# Editing an antibody against an Hpt domain

Target, the Hpt domain-containing protein of Thiospirochaeta perfilievii: MEIMNISAFLEEMDNDYDDVNMIVTEFSESIKIQLQNMLEQLGRGDFTTLSREAHSIKGGARNVMAPRLESAAENLEFAAKDFNQNNIKKSLNNLSEEFLVFNKFITENLYINH

Starting antibody Fv: VH: EVQLVQSGPELKKPGASVKVSCKASGYTSTFVLANWVRQAPGQGLEWMGWIFIAIGQPTYADDFKGRFVFSLDTSVSTAYLQISSLKAEDTAVYYCERGFFDDNWGQGTLVTVSS VL: DIQVTQSPSSLSASVGDRVTITCITSTDDSSYVNWYQQKPGKVPKLLISGASTLEPGVPSRFSGSGSGTDFTLTISSLQPEDVATYYCLQFYNLILTFGQGTKVEIK

This is the structural model for those sequences.
């Protein structure tokens, strides 16, 4: 499973590097906020809202063709829908790890090779 | 099978500095979140704060703002706790814990500060 | 300022006794309270997560209950290997706070 299919996403965006860079940057910054929000939601037991945050990240990851990040977000979404606190904690840690892998990948393979 | 291995015990004089390391091994993912917990001799557990590099700067509990600095180097899967201007009251075992208290503890590092 | 108060600070009971430890939080509407066991010279071990969820491998004599501000750890039949200090941990508004601990001993 790949981190991101940059070539396919660029082709879908008509090879507009400025738009691709803007979209991916905004997506990355929004995940930082969403991760903090989900930690608060875990602490309050608001798993319904937590699941909606994970669903949003899943959709964004699909849109930028990032299947590893999409899969991590889907696992968290399902754990939250099941109200399974232990799986939520594990899936949130895994999503956070996959997010850093994604950020390193786009820095090395998209922003630098602009 | 994730294991957290902390650096060995330290004996320091007041005013010195110490840096405790916490290395994660035996796993394939990136080490992104570490909690630090202090336990003074004969005392209870005390949360010092966490570093969650996915979202930015470390968070410190009120009593640990100032002389305590967390850092995390993902390239070597190691979290660090640095304590400056050591005081006798800093004598304690310092634990790291990976994740959101998912029972992934380091073995603890005894820091002894004595004149 | 967030405070988490455990009671009692220590207790002594016989093998087979029911033991109850309470944790009272100064914040309302928190539902994320963990219970830990720490034996002398050992790292803490998670017993109960989210107030009531028994962790894998933890004996069924351990249980957790409570909501809001009042939380309870119960050992239904105390065993010699349960001699330890027990801590609750509250997560609220990105801050984690341990109770002061309850030392459990055998008479």
């Amino acid at each position: 499973m790949e981190i991101m299919n940059i070539s396919a996403f660029l082709e879908e965006m008509d090879n507009d590097y400025d738009d691709v860079n803007m979209i991916v940057t905004e997506f990355s910054e929004s995940i930082k906020i969403q991760l903090q929000n989900m930690l608060e939601q875990l602490g309050r037991g608001d798993f319904t809202t937590l699941s909606r945050e994970a669903h949003s990240i899943k959709g964004g990851a699909r849109n930028v063709m990032a299947p590893r990040l999409e899969s991590a977000a889907e696992n968290l979404e399902f754990a939250a829908k099941d109200f399974n606190q232990n799986n939520i904690k594990k899936s949130l840690n895994n999503l956070s790890e996959e997010f850093l892998v994604f950020n390193k990948f786009i820095t090395e393979n998209l922003y630098i090779n602009h | 099978e994730v294991q957290l291995v902390q650096s060995g015990p330290e004996l320091k004089k007041p005013g010195a500095s110490v840096k405790v390391s916490c290395k994660a091994s035996g796993y394939t993912s990136t080490f992104v979140l570490a909690n630090w917990v202090r336990q003074a001799p004969g005392q209870g557990l005390e949360w010092m704060g966490w570093i969650f590099i996915a979202i930015g700067q470390p968070t410190y509990a009120d009593d640990f703002k100032g002389r305590f600095v967390f850092s995390l180097d993902t390239s070597v899967s190691t979290a660090y706790l640095q304590i400056s201007s050591l005081k006798a009251e800093d004598t304690a075992v310092y634990y790291c814990e990976r994740g959101f208290f998912d029972d992934n503890w380091g073995q603890g590092t005894l820091v002894t500060v004595s004149s | 300022d967030i405070q988490v108060t455990q009671s009692p600070s220590s207790l002594s009971a016989s093998v087979g006794d029911r033991v109850t430890i309470t944790c009272i939080t100064s914040t309302d509407d928190s539902s994320y309270v963990n219970w830990y066991q720490q034996k002398p010279g050992k790292v803490p071990k998670l017993l109960i997560s989210g107030a009531s969820t028994l962790e894998p491998g933890v004996p069924s004599r351990f249980s957790g209950s409570g909501s809001g501000t009042d939380f309870t750890l119960t050992i239904s039949s105390l065993q010699p290997e349960d001699v330890a200090t027990y801590y609750c941990l509250q997560f609220y508004n990105l801050i984690l706070t341990f109770g002061q601990g309850t030392k459990v001993e055998i008479k």

The site is helical, with target Leu35, Leu39, Leu42, Leu92 and Leu100 lying among polar residues such as Gln36, Arg44, Asn93 and Glu97. All structures here are computed models, and the outcomes are predicted from them rather than measured.

Numbering is sequential along each chain. Each variant is compared with the parent sequence, the best design so far, and its edits carry forward only if it improves on it.

## Variant 1

Problem: Heavy-chain Phe52 rests against target Leu39 and Ser96, while heavy-chain Thr30 and light-chain Asn34 only graze the target. What follows from heavy-chain T30R + F52T with light-chain N34Y?

Solution: The modelled interface deteriorates. Heavy-chain Thr52 holds no steady contact, and the other new residues remain marginal. Losing the aromatic ring is a plausible cause.

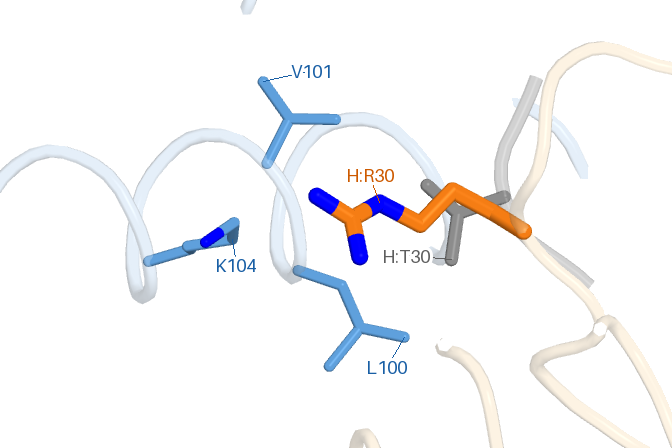
Heavy-chain T30R near target Leu100, Val101 and Lys104, with the old side chain gray, the new one orange and target residues blue. Only one of the repeated predictions is pictured each time, with dashes for its possible hydrogen bonds; a bond that most other predictions lack is treated as absent in the text.

## Variant 2

Problem: Light-chain Tyr32 meets target Gly43 and Gln85, light-chain Glu55 brushes target Asn86, and light-chain Leu94 covers target Gln36, Leu39 and Glu40. How does light-chain Y32F + E55L + L94K fare?

Solution: The modelled interface improves, and all three edits carry forward. In a shifted pose, light-chain Phe32 meets target Gly43 and Arg44, light-chain Lys94 hydrogen-bonds to target Gln36, and heavy-chain Thr30 to target Glu97. Light-chain Leu55 makes no steady contact. The new hydrogen bonds may help, but no single edit can be credited.

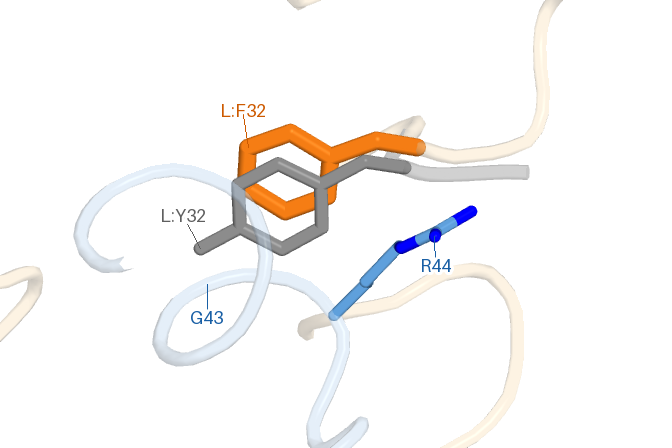
Light-chain Y32F beside target Gly43 and Arg44, with the old binder laid onto the new pose.

## Variant 3

Problem: Heavy-chain Ser29 skims target Asn93, heavy-chain Leu33 touches target Leu39, and heavy-chain Ile55 lies against target Lys32, Leu35 and Gln36. What does heavy-chain S29T + L33F + I55K do?

Solution: The modelled interface deteriorates sharply, leaving no reliable pose. One possible reason is repulsion between the new lysine and target Lys32.

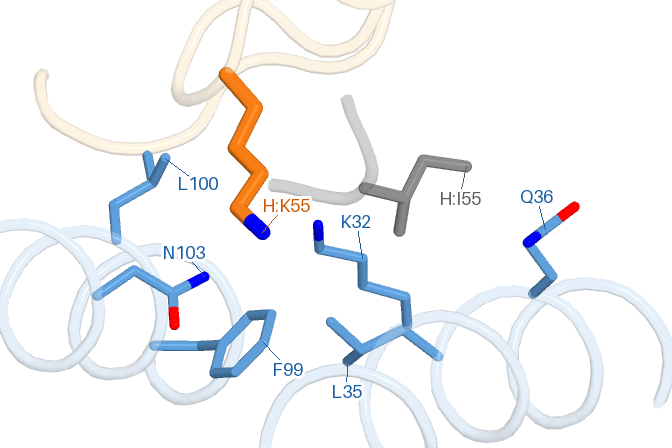
Heavy-chain I55K overlaid on the earlier pose, near target Lys32, Leu35 and Gln36.

## Variant 4

Problem: Heavy-chain Ala54 contacts target Ser96, heavy-chain Phe100 target Leu39, Leu92 and Asn93, and light-chain Phe32 target Gly43 and Arg44. What about heavy-chain A54W + F100K with light-chain F32T?

Solution: A large deterioration follows, and the antibody cannot be placed with confidence. Lysine probably suits the leucine patch poorly, and tryptophan may crowd its surroundings.

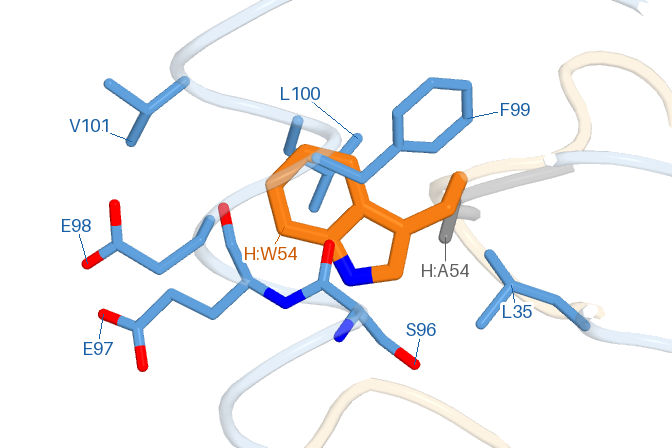
Heavy-chain A54W overlaid on the earlier pose, near target Ser96, Phe99 and Leu100.

## Variant 5

Problem: Heavy-chain Ile53 leans on target Leu100, and light-chain Ser31 just reaches target Glu40 and Arg44. What comes of heavy-chain I53S with light-chain S31R?

Solution: The modelled interface deteriorates greatly. Light-chain Arg31 settles against target Arg44, while heavy-chain Ser53 scarcely reaches target Leu100. Both adjacent positive charges and lost hydrophobic contact could contribute.

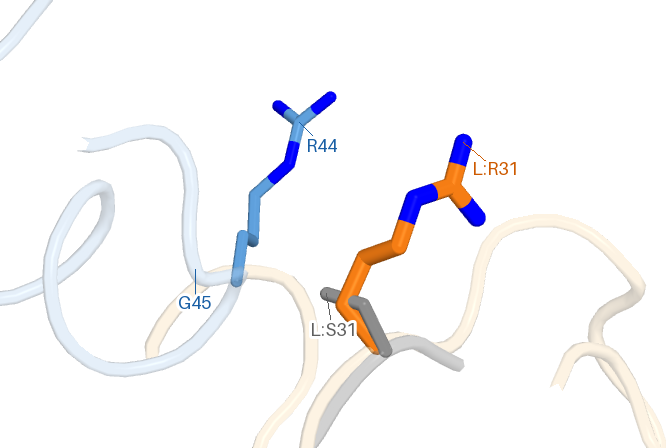
Light-chain S31R beside target Arg44 and Gly45, with the old binder laid onto the new pose.

## Variant 6

Problem: Heavy-chain Phe100 covers target Leu39, Leu92 and Asn93, light-chain Ser31 grazes target Arg44, and light-chain Phe91 meets target Glu40. How does heavy-chain F100S with light-chain S31Y + F91R perform?

Solution: The deterioration is severe, with no dependable pose. Removing two aromatic rings from the interface may explain it.

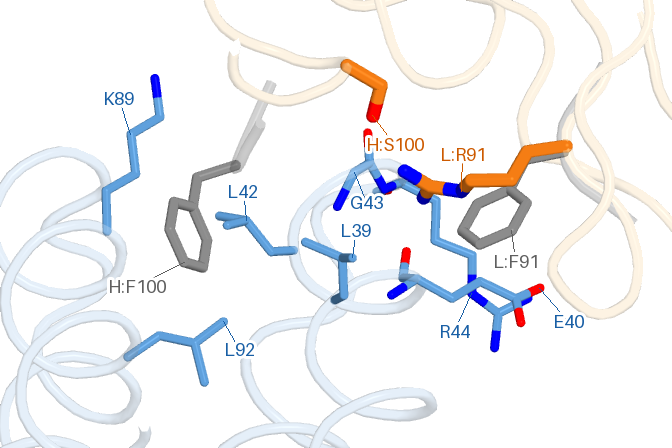
Heavy-chain F100S and light-chain F91R overlaid on the earlier pose, near target Leu39, Glu40 and Leu92.

## Variant 7

Problem: What does heavy-chain F100S do alone, replacing the CDR-H3 ring that touches target Leu39, Leu92 and Asn93?

Solution: Again the modelled interface deteriorates sharply. The serine finds no steady partner, and heavy-chain Thr30 loses its hydrogen bond to target Glu97. This isolated edit suggests that the leucine patch needs a large hydrophobic side chain.

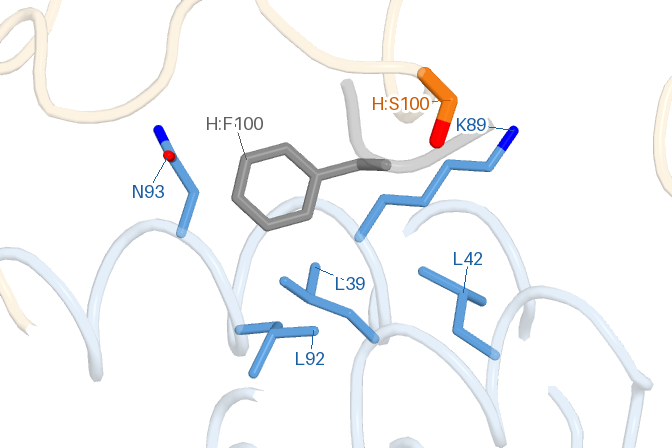
Heavy-chain F100S among target Leu39, Leu42, Leu92 and Asn93.

## Variant 8

Problem: Heavy-chain Ala54 touches target Ser96, heavy-chain Phe101 covers target Leu42 and Gly43, and light-chain Ser31 skims target Glu40 and Arg44. What follows heavy-chain A54G + F101P with light-chain S31K?

Solution: The modelled interface deteriorates markedly. The glycine makes only faint contacts, the proline meets target Lys89, and the lysine lies against target Arg44 and Gly45. Reduced hydrophobic packing and charge repulsion are both candidate causes.

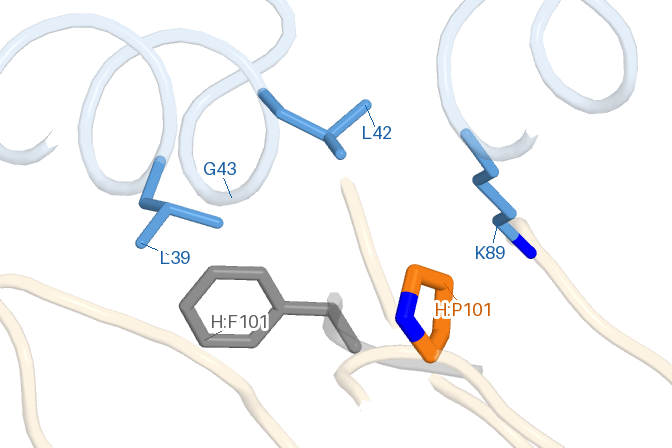
Heavy-chain F101P near target Leu42, Gly43 and Lys89.

## Variant 9

Problem: Heavy-chain Phe52 contacts target Leu35, Leu39 and Ser96, and heavy-chain Ile55 target Lys32, Leu35 and Gln36. Light-chain Gly50 brushes target Gly43. What about heavy-chain F52T + I55H with light-chain G50Q?

Solution: The modelled interface deteriorates steeply, and no trustworthy pose emerges. A more polar CDR-H2 probably covers target Leu35 less well.

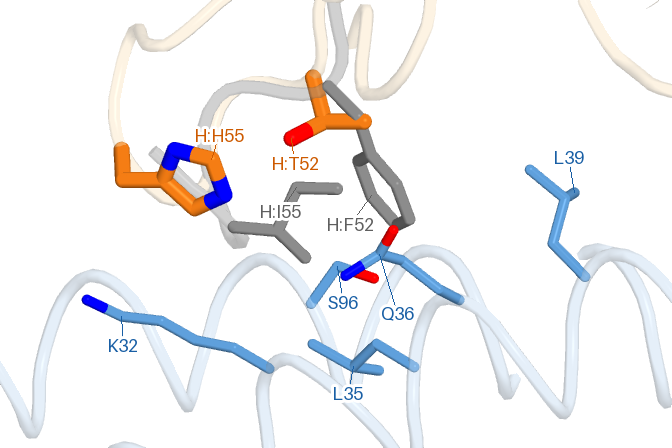
Heavy-chain F52T + I55H overlaid on the earlier pose, near target Leu35, Gln36 and Leu39.

## Variant 10

Problem: Heavy-chain Thr30 hydrogen-bonds to target Glu97 and, through backbone, to target Asn93. Does heavy-chain T30S matter?

Solution: It does: the modelled interface deteriorates. The pose shifts, and the serine only grazes both partners. Since serine keeps the hydroxyl, threonine's methyl group may be what holds the bonding geometry.

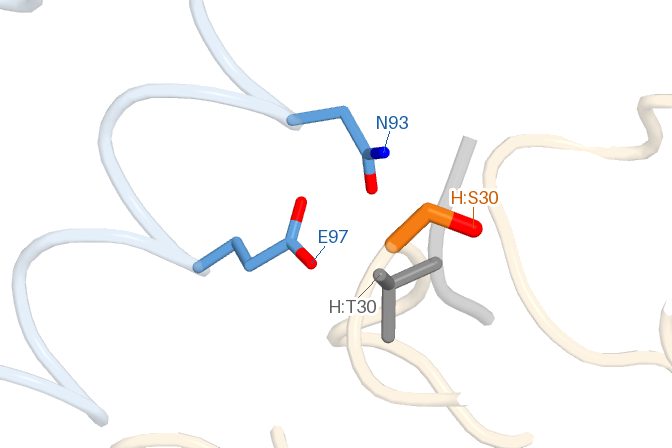
Heavy-chain T30S beside target Asn93 and Glu97.

## Variant 11

Problem: Heavy-chain Leu33 sits against target Leu39. What happens with heavy-chain L33I?

Solution: The modelled interface deteriorates. In a shifted pose, the isoleucine leaves target Leu39 and merely brushes target Asn93. Branching closer to the backbone seems to fit less well, despite similar hydrophobicity.

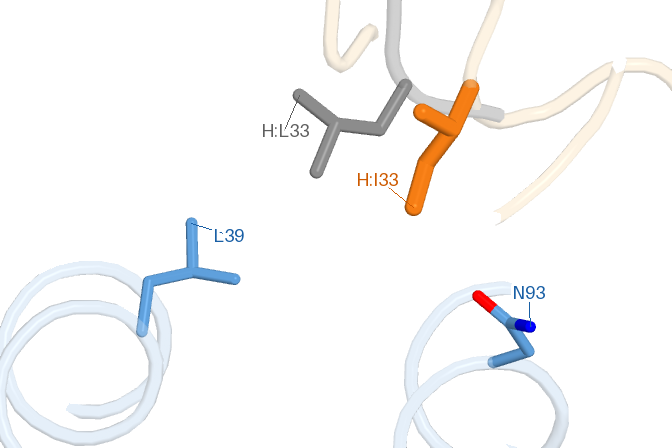
Heavy-chain L33I near target Leu39 and Asn93.

## Variant 12

Problem: Heavy-chain Thr30 hydrogen-bonds to target Asn93 and Glu97, and light-chain Phe32 lies on target Gly43 and Arg44. How does heavy-chain T30Y with light-chain F32Q fare?

Solution: With this pair the modelled interface deteriorates. The pose moves, and the tyrosine touches target Glu97 and Val101 without threonine's hydrogen bonds. The glutamine bonds to target Gln85 and the target Leu42 backbone, apparently too little compensation.

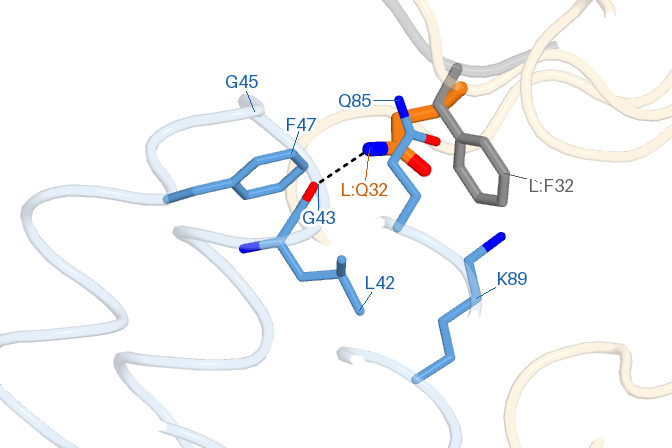
Light-chain F32Q near target Leu42 and Gln85, with the old binder laid onto the new pose.

## Variant 13

Problem: Heavy-chain Gly99, in CDR-H3, has no lasting target contact. What does heavy-chain G99Y bring?

Solution: The modelled interface improves, and the edit joins the parent sequence. The tyrosine has no steady contact either, so direct contacts do not explain the gain. Heavy-chain Phe101 moves from target Leu42 and Gly43 to target Leu92 and Asn93, suggesting a reshaped loop.

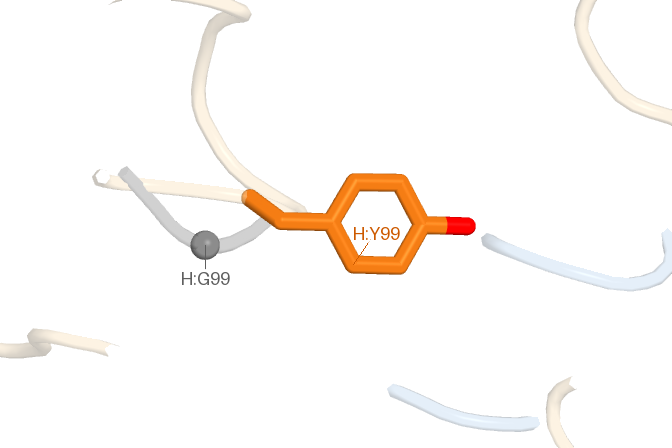
Heavy-chain G99Y, with no target residue close enough to draw.

## Variant 14

Problem: Heavy-chain Leu33 touches target Leu39, while light-chain Ser31 now lacks a steady partner. What results from heavy-chain L33Y with light-chain S31K?

Solution: The modelled interface deteriorates heavily. The pose shifts, the tyrosine hardly reaches target Leu39, and heavy-chain Phe101 loses target Leu39 and Leu92. The lysine makes no steady contact, and which edit is responsible remains unclear.

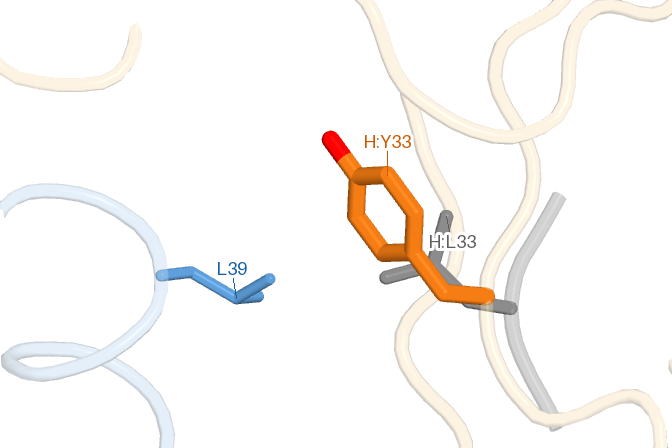
Heavy-chain L33Y beside target Leu39.

## Variant 15

Problem: Heavy-chain Phe52 spans target Leu35, Leu39 and Ser96, the last shared with heavy-chain Ala54. What does heavy-chain F52T + A54L do?

Solution: A large deterioration leaves the pose uncertain. A nearby leucine apparently cannot replace the ring, and may itself crowd the site.

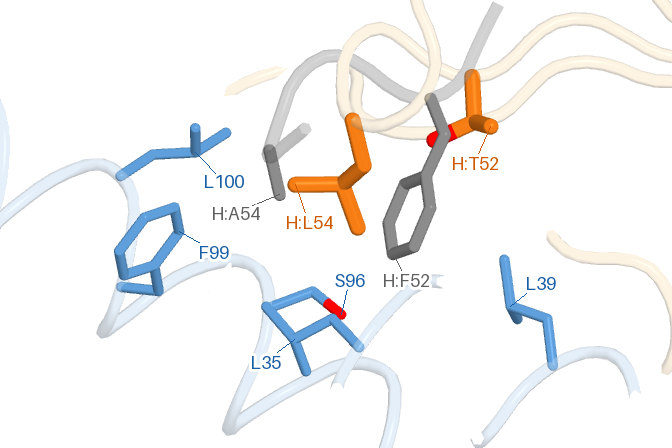
Heavy-chain F52T + A54L overlaid on the earlier pose, near target Leu35, Leu39 and Ser96.

## Variant 16

Problem: Heavy-chain Leu33 meets target Leu39, and heavy-chain Phe101 contacts target Leu39, Lys89, Leu92 and Asn93. What comes of heavy-chain L33Y + F101P?

Solution: The modelled interface improves, and both edits are kept. The new tyrosine rests on target Leu39, the proline on target Asn93, and heavy-chain Tyr99 now hydrogen-bonds to the target Leu39 backbone. Proline may set the loop so that heavy-chain Tyr99 can engage. Each edit appeared earlier in a losing variant containing light-chain S31K, so context seems to matter.

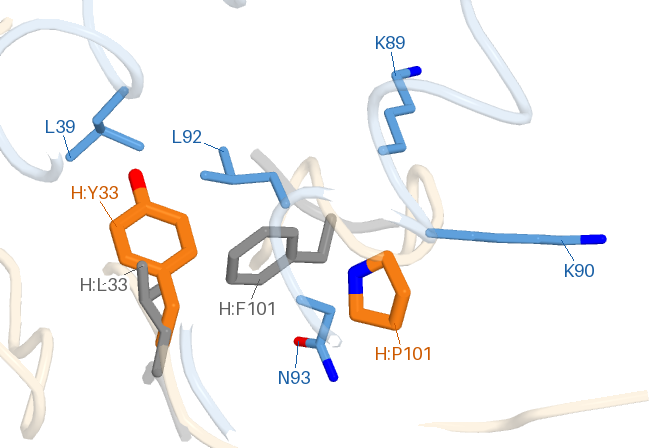
Heavy-chain L33Y + F101P near target Leu39, Lys89, Leu92 and Asn93.

## Variant 17

Problem: Heavy-chain Pro101 lies against target Asn93. How does heavy-chain P101V perform?

Solution: The modelled interface deteriorates sharply. The valine meets target Gln85, heavy-chain Tyr99 loses its hydrogen bond, and heavy-chain Phe100 leaves target Leu42. This supports the idea that proline's constrained backbone positions its neighbours.

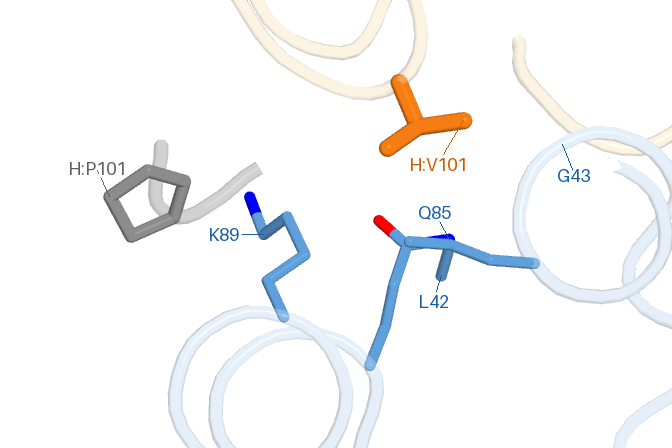
Heavy-chain P101V near target Gln85 and Lys89, with the old binder laid onto the new pose.

## What the predictions favor

Variant 16 is the best design, with a modelled interface greatly improved over the start. It carries heavy-chain L33Y + G99Y + F101P and light-chain Y32F + E55L + L94K.

Final sequence: VH: EVQLVQSGPELKKPGASVKVSCKASGYTSTFVYANWVRQAPGQGLEWMGWIFIAIGQPTYADDFKGRFVFSLDTSVSTAYLQISSLKAEDTAVYYCERYFPDDNWGQGTLVTVSS VL: DIQVTQSPSSLSASVGDRVTITCITSTDDSSFVNWYQQKPGKVPKLLISGASTLLPGVPSRFSGSGSGTDFTLTISSLQPEDVATYYCLQFYNKILTFGQGTKVEIK

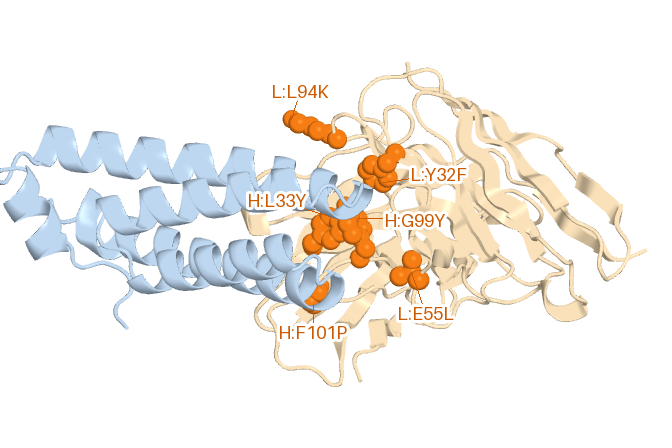
The final complex, with the target pale blue, the binder pale orange and side chains that differ from the start as orange spheres.

The predictions favor aromatic cover around target Leu39, supplied by heavy-chain Tyr33, Trp50, Phe52, Tyr99 and Phe100 and light-chain Phe91, with heavy-chain Pro101 apparently shaping CDR-H3. Nonpolar heavy-chain Ile53 and Ala54 extend this cover to target Leu100, and heavy-chain Ile55 to target Leu35.

Around that core, they favor heavy-chain Thr30 hydrogen-bonding to target Glu97. The best model also pairs heavy-chain Asp103 with target Lys89 in a salt bridge, and sets light-chain Phe32 and Lys94 against target Arg44 and Gln36, respectively.

Single edits argue against serine at heavy-chain 30 or 100, isoleucine at heavy-chain 33 and valine at heavy-chain 101. Less certainly, because these edits always came with others, the predictions disfavor polar replacements at heavy-chain 52, 53 and 55, and large or positive side chains at light-chain 31, near target Arg44.